Side-chain changes in a minibinder against a Halomonas CENP-V/GFA protein

The target is a CENP-V/GFA domain-containing protein from Halomonas. Its binding site is a set of strands with exposed hydrophobic side chains, flanked by short helices bearing acidic residues.

Target sequence: MSNGPYGQLACDCGAVTLLVCGGSLGNGRDAEGEPVSLWPQEAIQLGQGADELEVVPDARGLAAWQCRRCGERLLHIDDEAGMVVLAGSSEEGDEAGLALTTAQQRRLAELGYRVADGA

Starting minibinder, 93 residues: NSPEEARKEIASRFFKGIEEKFLPLIIRLIDNLARIQDSSVSKEEKIKLAEESIKDLEELLKEEGDKLSERNKQRIKNYISMFKFRKEELENQ

Predicted starting complex, target first:
């Protein structure tokens, strides 16, 4: 299990970076089948270019945080469940297995996500 | 809006419910974390930035913790852990 900074996420144009620290809650797929990783909301740290971020509503009711320069959506935040959804799977998520609470699992299912069962 | 106002808005949304008087410290810690990742900043300056950030955030929790939500306190604790990890990493290079 990793105890250090987990990774760095940057938008395509490079204006915005985010840092991810802490334990992953697991991996999954969104409603379109695209891989995602799941994190406690507290695991995300603002990095460079925070002034270039914008927050927009999503059709699913989550807040999408995206770069205002290139338009790339970097993450979705679910304040109700205390979670962040990042694009792409993570090694930490594979190793962590599924560490979601029952309420978080139910919330993700309502939003159309599929999560991987842990080991 | 100005870059400063945009950073303040984003920080206030990220630390949902945080009182405005704490935002200058939060913004400074965000900048410090970014500078520790910057290859142009010296190892010695990165360590100093981490030490200052740890001190300021620990004092925030100690002195004003009752004004912070549990989620925001945990987020601050995670930032402290990140700075401590980066400091140790730099000292072992």
């Amino acid at each position: 299990m990793s105890n250090g900074p987990y990774g760095q996420l940057a938008c395509d144009c490079g204006a915005v970076t985010l840092l991810v620290c802490g334990g992953s809650l697991g991996n999954g797929r969104d409603a379109e089948g695209e891989p995602v990783s799941l994190w406690p909301q507290e695991a995300i740290q603002l990095g460079q270019g925070a002034d270039e971020l914008e927050v927009v509503p999503d059709a699913r009711g989550l807040a999408a945080w995206q770069c205002r320069r290139c338009g790339e959506r970097l993450l979705h935040i679910d304040d109700e469940a205390g979670m962040v959804v990042l694009a792409g799977s993570s090694e930490e998520g594979d190793e962590a297995g599924l560490a979601l609470t029952t309420a978080q699992q139910r919330r993700l299912a309502e939003l159309g996500y599929r999560v991987a069962d842990g080991a | 809006n100005s870059p400063e106002e945009a950073r303040k808005e984003i920080a206030s949304r990220f630390f949902k419910g945080i009182e405005e008087k704490f935002l200058p410290l939060i913004i400074r810690l965000i900048d410090n974390l970014a500078r520790i990742q910057d290859s142009s900043v010296s190892k010695e300056e990165k360590i100093k930035l981490a030490e200052e950030s740890i001190k300021d955030l620990e004092e925030l929790l100690k002195e004003e913790g009752d004004k912070l939500s549990e989620r925001n306190k945990q987020r601050i604790k995670n930032y402290i852990s990140m700075f401590k990890f980066r400091k140790e990493e730099l000292e072992n290079q």

All structures here are modeled, so every effect on binding is a prediction rather than a measurement.

Helix 1 of the binder lies across the target's Leu46, Leu53 and Trp65, helix 2 meets its Leu19, Leu46 and Gln48, and helix 4 runs past its Gln41 and Glu42 toward Pro5. Each step is compared with the reference, the best design so far.

Step 1 is R7Y, in helix 1, where the binder's Arg7 rests against target Asp51. The mutation is predicted to be tolerated, with no real change, and is not kept. Tyrosine touches target Ala50 as well as Asp51, but binder Pro3 loses its contact with Asp51, so gain and loss may cancel.

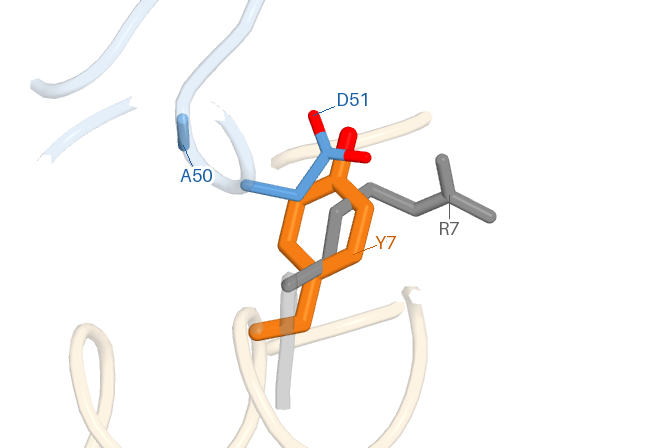
R7Y, with the old side chain in gray, the new one in orange, and target Ala50 and Asp51 in blue. Only one of the repeated predictions is pictured each time, with dashes for its possible hydrogen bonds; the text counts only contacts that most of the models share.

Step 2, I10L, changes a helix 1 isoleucine seated among target Leu46, Leu53 and Trp65. This is predicted to be severely damaging. The variant has no reliable bound arrangement. Since leucine is just as large and similarly hydrophobic, the patch probably depends on isoleucine's branching.

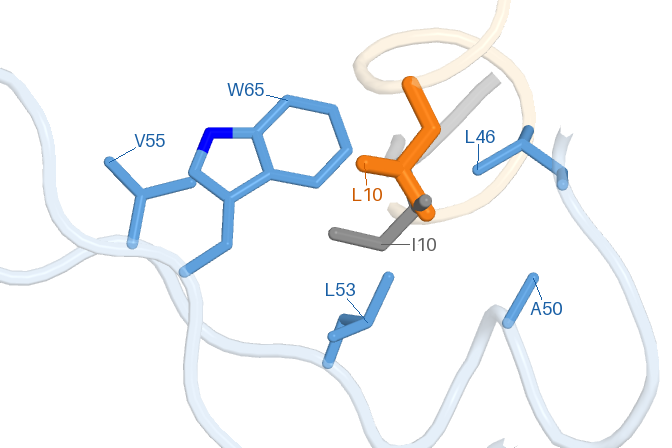
I10L among target Leu46, Leu53 and Trp65.

Step 3 combines A6I+F14R+M82L. In helix 1, Ala6 touches target Asp51 and Phe14 covers target Ile44, Gln45, Leu46 and Trp65, while Met82 in helix 4 meets target Pro5, Leu19 and Cys21. The set is predicted to be very damaging, and the binder cannot be placed with confidence. A charge in Phe14's largely hydrophobic seat is the obvious suspect, though it is not tested alone.

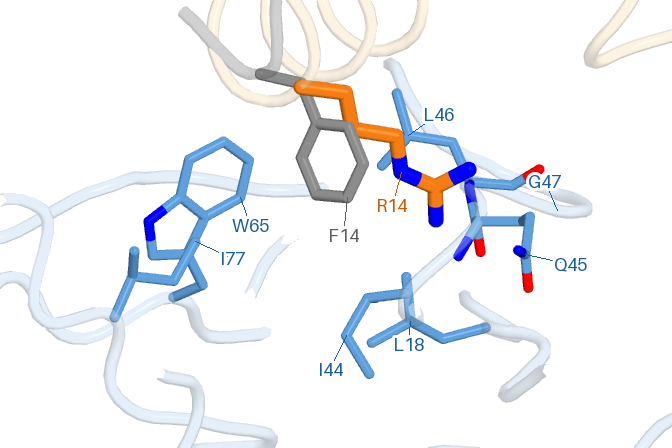
F14R, with the variant laid onto the earlier design's pose, near target Ile44, Gln45, Leu46 and Trp65.

In step 4, R13F+R75Q+N78T replaces Arg13, which lies on target Val55 and Trp65, and two helix 4 residues that hydrogen-bond to the target backbone: Arg75 at Gln41 and Ile44, and Asn78 at Glu42. Together they are predicted to be highly damaging. No trustworthy complex emerges. The shorter side chains may fail to reach that backbone, but the change at position 13 could matter too.

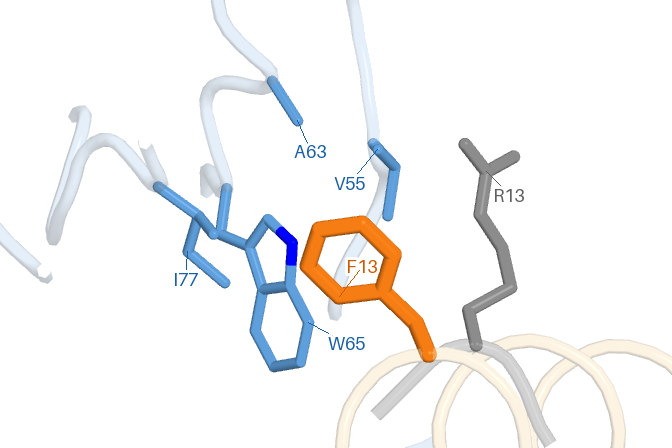
R13F beside target Val55 and Trp65.

Step 5 makes A34V in helix 2, where alanine touches target Gln48. Valine is predicted to be advantageous, and this variant becomes the reference. Its partner is still Gln48, so the extra methyl groups probably just fill out an existing contact.

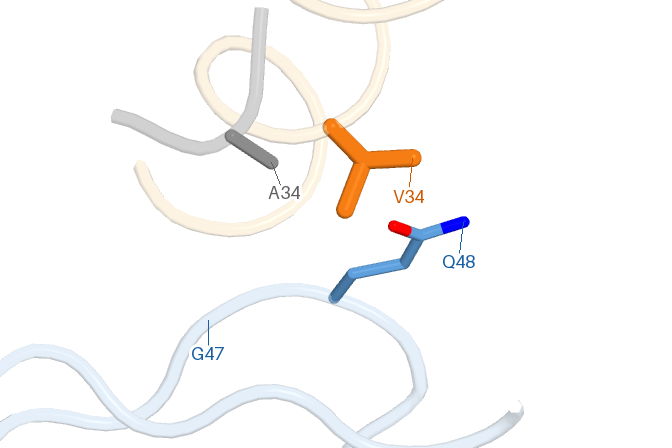
A34V next to target Gly47 and Gln48.

Step 6 is A6R+R7H+R86L. In the reference, Ala6 touches target Asp51, Arg7 meets target Ala50 and forms a salt bridge with Asp51, and Arg86 in helix 4 hydrogen-bonds to target Tyr6. The combination is predicted to be advantageous, and all three mutations carry forward. Arg6 forms salt bridges with target Asp51 and Glu52 and bonds to the Asp51 backbone, although it lies against the like-charged target Arg68. His7 still touches Asp51, Leu86 has no steady partner, and binder Lys16 loses its packing against target Asp79. Better pairing with the acidic helix is a plausible reason, but no single mutation can be credited.

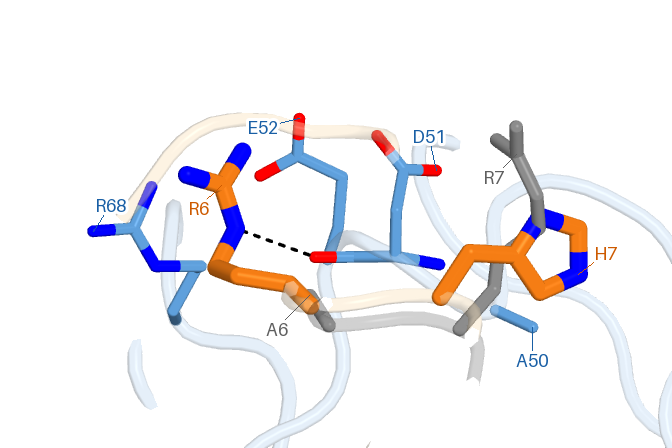
A6R and R7H with target Ala50, Asp51, Glu52 and Arg68.

Step 7, Q74R, alters a helix 4 glutamine lying against target Glu42. The mutation is predicted to be damaging. Arginine keeps that contact and even adds a salt bridge to Glu42, so the contacts do not explain the result.

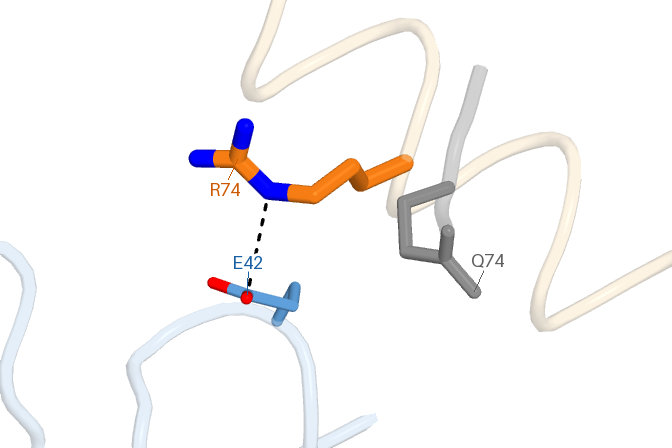
Q74R beside target Glu42.

Step 8 introduces A11Y at a helix 1 alanine that only grazes target Leu46. Here the change is predicted to be damaging. Tyrosine reaches target Leu46 and Ala50, but binder Ile10 loses Leu46, and Arg6 loses its bridge to target Glu52 and its packing against Arg68. The ring seems to make room at its neighbors' expense.

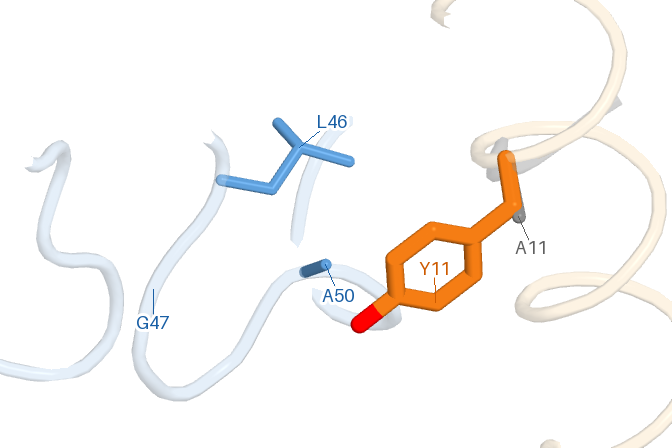
A11Y near target Leu46, Gly47 and Ala50.

In step 9, R75Y replaces the arginine that lies along target Gln41 and Glu42 and bonds to the backbone of Gln41 and Ile44. It is predicted to be strongly damaging. Tyrosine touches target Glu42, Ile44 and Gln45 but keeps only the Ile44 bond. Elsewhere, Arg6 loses its bridge to target Glu52, and Phe14 leaves target Gln45. A lone hydroxyl probably cannot span backbone sites as a guanidinium group does.

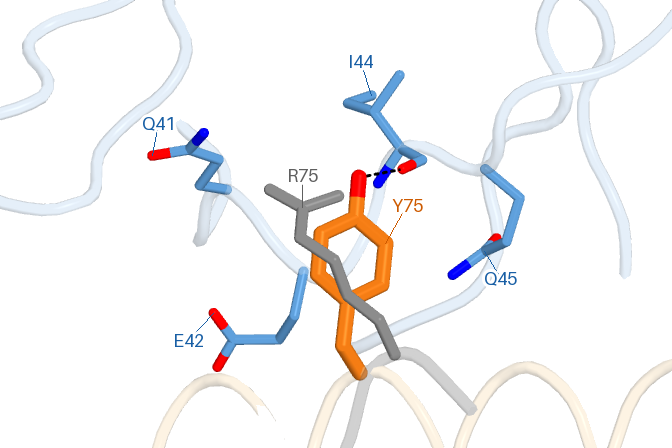
R75Y with target Gln41, Glu42, Ile44 and Gln45.

Step 10 is R71K, at a helix 4 arginine that now leans on target Gln41. The swap is predicted to be severely damaging. Lysine only skims target Gln41, Glu42 and Gly82. With the charge unchanged, arginine's reach or flat end is likely what counts.

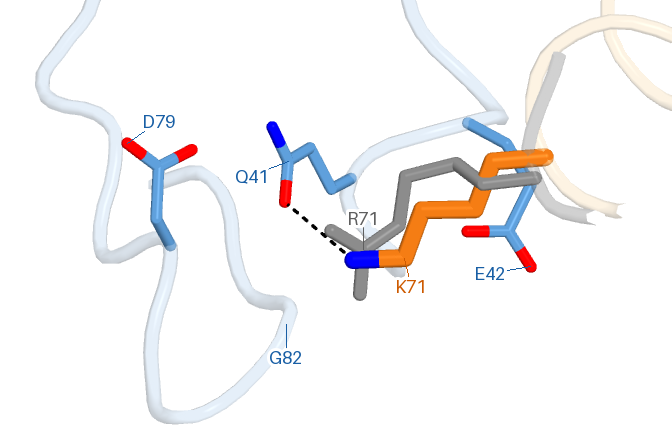
R71K near target Gln41, Glu42, Asp79 and Gly82.

Step 11 brings R6A+I10Y+L33Y. Arg6 pairs with target Asp51 and Glu52, Ile10 sits on target Leu46, Leu53 and Trp65, and Leu33 in helix 2 touches target Leu19. This trio is predicted to be very damaging, leaving no dependable model of the complex. Lost salt bridges and crowding by either ring could all contribute.

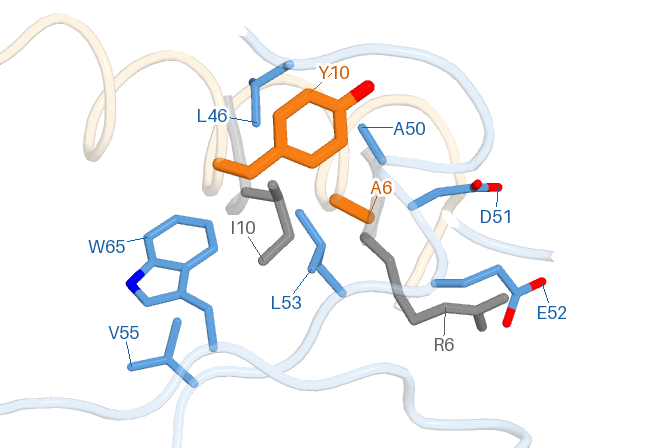
I10Y and R6A with target Leu46, Asp51, Glu52, Leu53 and Trp65.

Step 12 is P3F+Q74G+R75K. Pro3 in helix 1 brushes target Asp51, Gln74 touches target Glu42, and Arg75 holds the target backbone at Gln41 and Ile44. The mutations are predicted to be highly damaging. Phe3 settles against Asp51 and binder Arg71 picks up Glu42, but Gly74 hardly reaches the target and Arg6 loses its bridge to target Glu52. Lys75 touches Gln41 and Glu42 without either backbone bond. That loss would fit step 9, although glycine may also weaken helix 4.

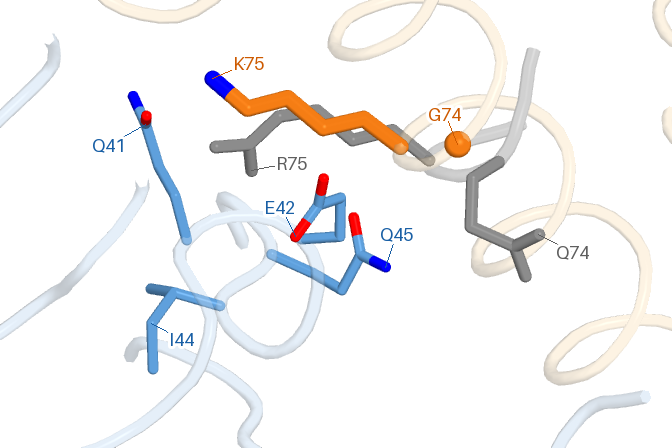
R75K and Q74G against target Gln41, Glu42, Ile44 and Gln45.

Step 13 places S81P in helix 4, where serine makes only a glancing contact with target Tyr6. Proline is predicted to be advantageous and joins the reference. It rests against target Pro5, while Arg75 gains target Gln45, Met82 gains target Cys21, and Phe85 leaves target Tyr6. Proline usually strains a helix, but here its nonpolar ring, perhaps with a small shift of the helix, appears to improve the fit.

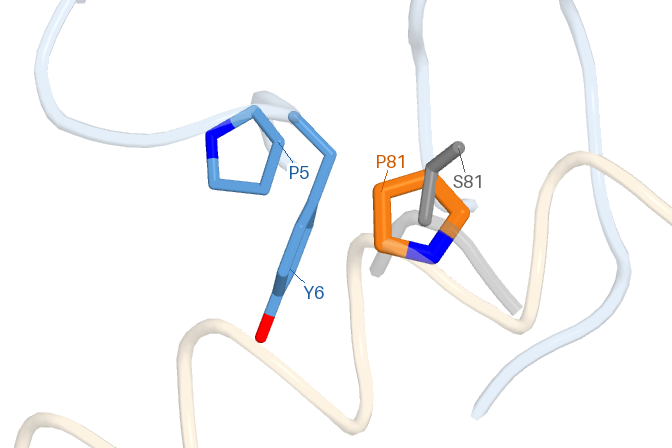
S81P beside target Pro5 and Tyr6.

In step 14, I10K changes the isoleucine now surrounded by target Leu46, Ala50, Leu53 and Trp65. The effect is predicted to be damaging. Lysine bonds to the Leu53 backbone and lies along target Leu53, Glu54, Val55 and Trp65, while Arg6 stops packing against target Arg68. The hydrogen bond apparently does not repay the lost hydrophobic contact with Leu46 and Ala50.

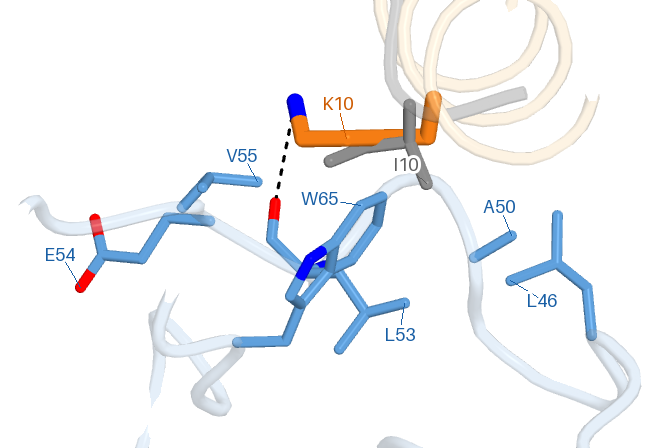
I10K among target Leu46, Ala50, Leu53, Glu54, Val55 and Trp65.

Step 15, R13L, replaces the helix 1 arginine stretched over target Val55 and Trp65. Leucine is predicted to be strongly damaging. It retains only Trp65, and binder Phe14 loses target Ile77. Arg71 gains a salt bridge to target Glu42 and Arg75 a backbone bond to target Gln45, evidently without compensating. Arginine's length probably lets it cover surface that leucine cannot.

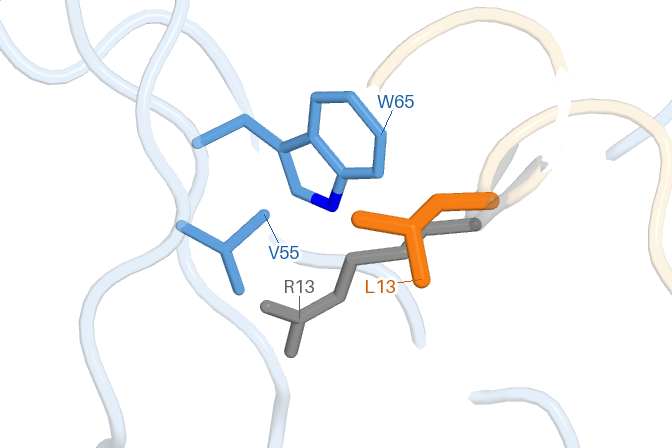
R13L with target Val55 and Trp65.

Step 16 is L86M, at a helix 4 leucine just within reach of target Tyr6. This mutation is predicted to be damaging. Methionine makes the same marginal contact, so the interface offers no clear explanation.

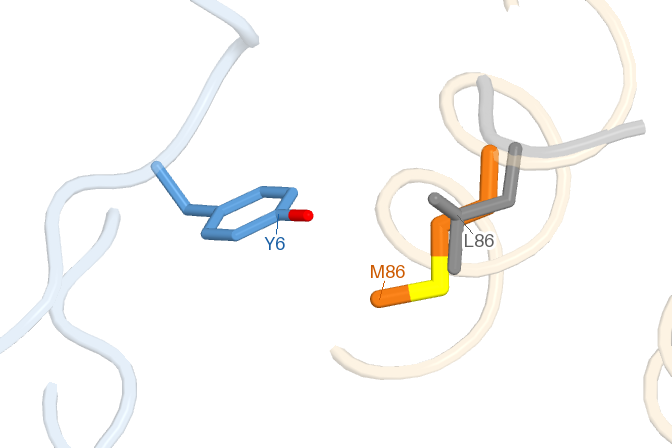
L86M near target Tyr6.

Step 17 combines H7R+I10Y+I30L. His7 touches target Asp51, Ile10 occupies its hydrophobic patch, and Ile30 in helix 2 meets target Leu46 and Gly47. The set is predicted to be severely damaging. Arg7 only grazes target Ala50 and Asp51, Leu30 loses Gly47, and Tyr10 trades target Leu46 and Ala50 for Glu54 and Val55, though binder Pro3 and Phe85 gain target Asp51 and Tyr6, respectively. Tyr10 shifts much as lysine did, making it a likely but unproven contributor.

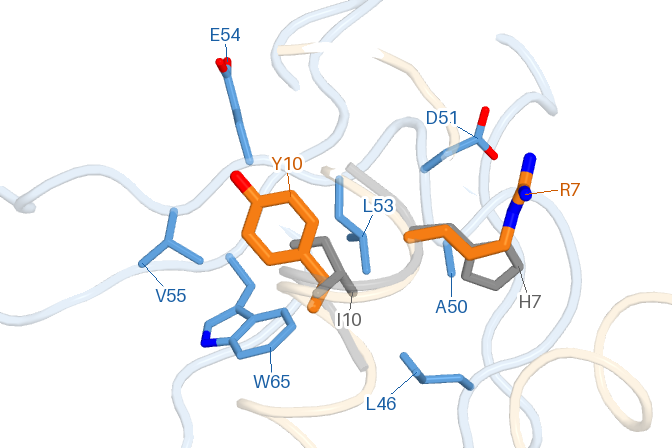
I10Y and H7R with target Leu46, Ala50, Asp51, Leu53, Val55 and Trp65.

The best design of the series is the step 13 variant, carrying A6R+R7H+A34V+S81P+R86L. Relative to the start, these mutations together are predicted to be strongly advantageous, and the interface is modeled with confidence.

Final sequence: NSPEERHKEIASRFFKGIEEKFLPLIIRLIDNLVRIQDSSVSKEEKIKLAEESIKDLEELLKEEGDKLSERNKQRIKNYIPMFKFLKEELENQ

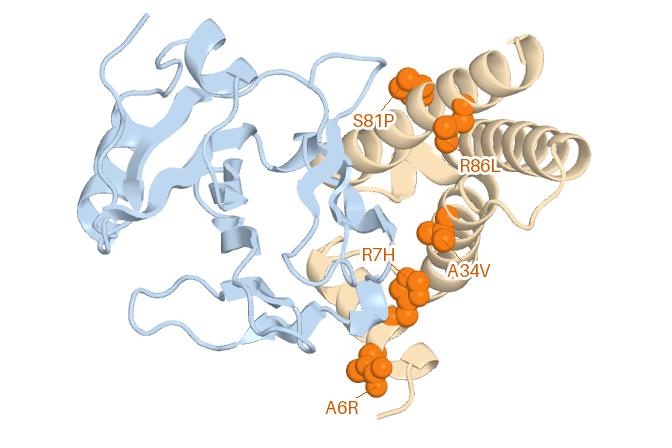
The final complex, with the target in pale blue, the binder in pale orange, and side chains that differ from the start as orange spheres.

The predictions favor a binder that covers the target's Leu46, Leu53 and Trp65 with closely fitted hydrophobic side chains. Isoleucine at binder position 10 outranks both leucine and lysine. Phe14 and Ile30 complete this center and Met82 covers target Leu19 and Cys21, though these three are changed only in combinations. Around the center, arginine is favored at 13 over target Val55 and Trp65, at 71 against target Gln41, and at 75, where it joins binder Asn78 and Tyr79 in bonding to the target backbone.

At the edges, the models prefer compact nonpolar residues, with Val34 against target Gln48 and Pro81 against target Pro5. They also favor Arg6 beside target Asp51, in company with His7 and Leu86. They argue against a bulky ring at 11, methionine at 86, and replacing the arginines at 13, 71 or 75, even where lysine would preserve the charge. Nor does an acidic neighbor always call for a positive residue: at 74, glutamine is favored over an arginine that forms a salt bridge.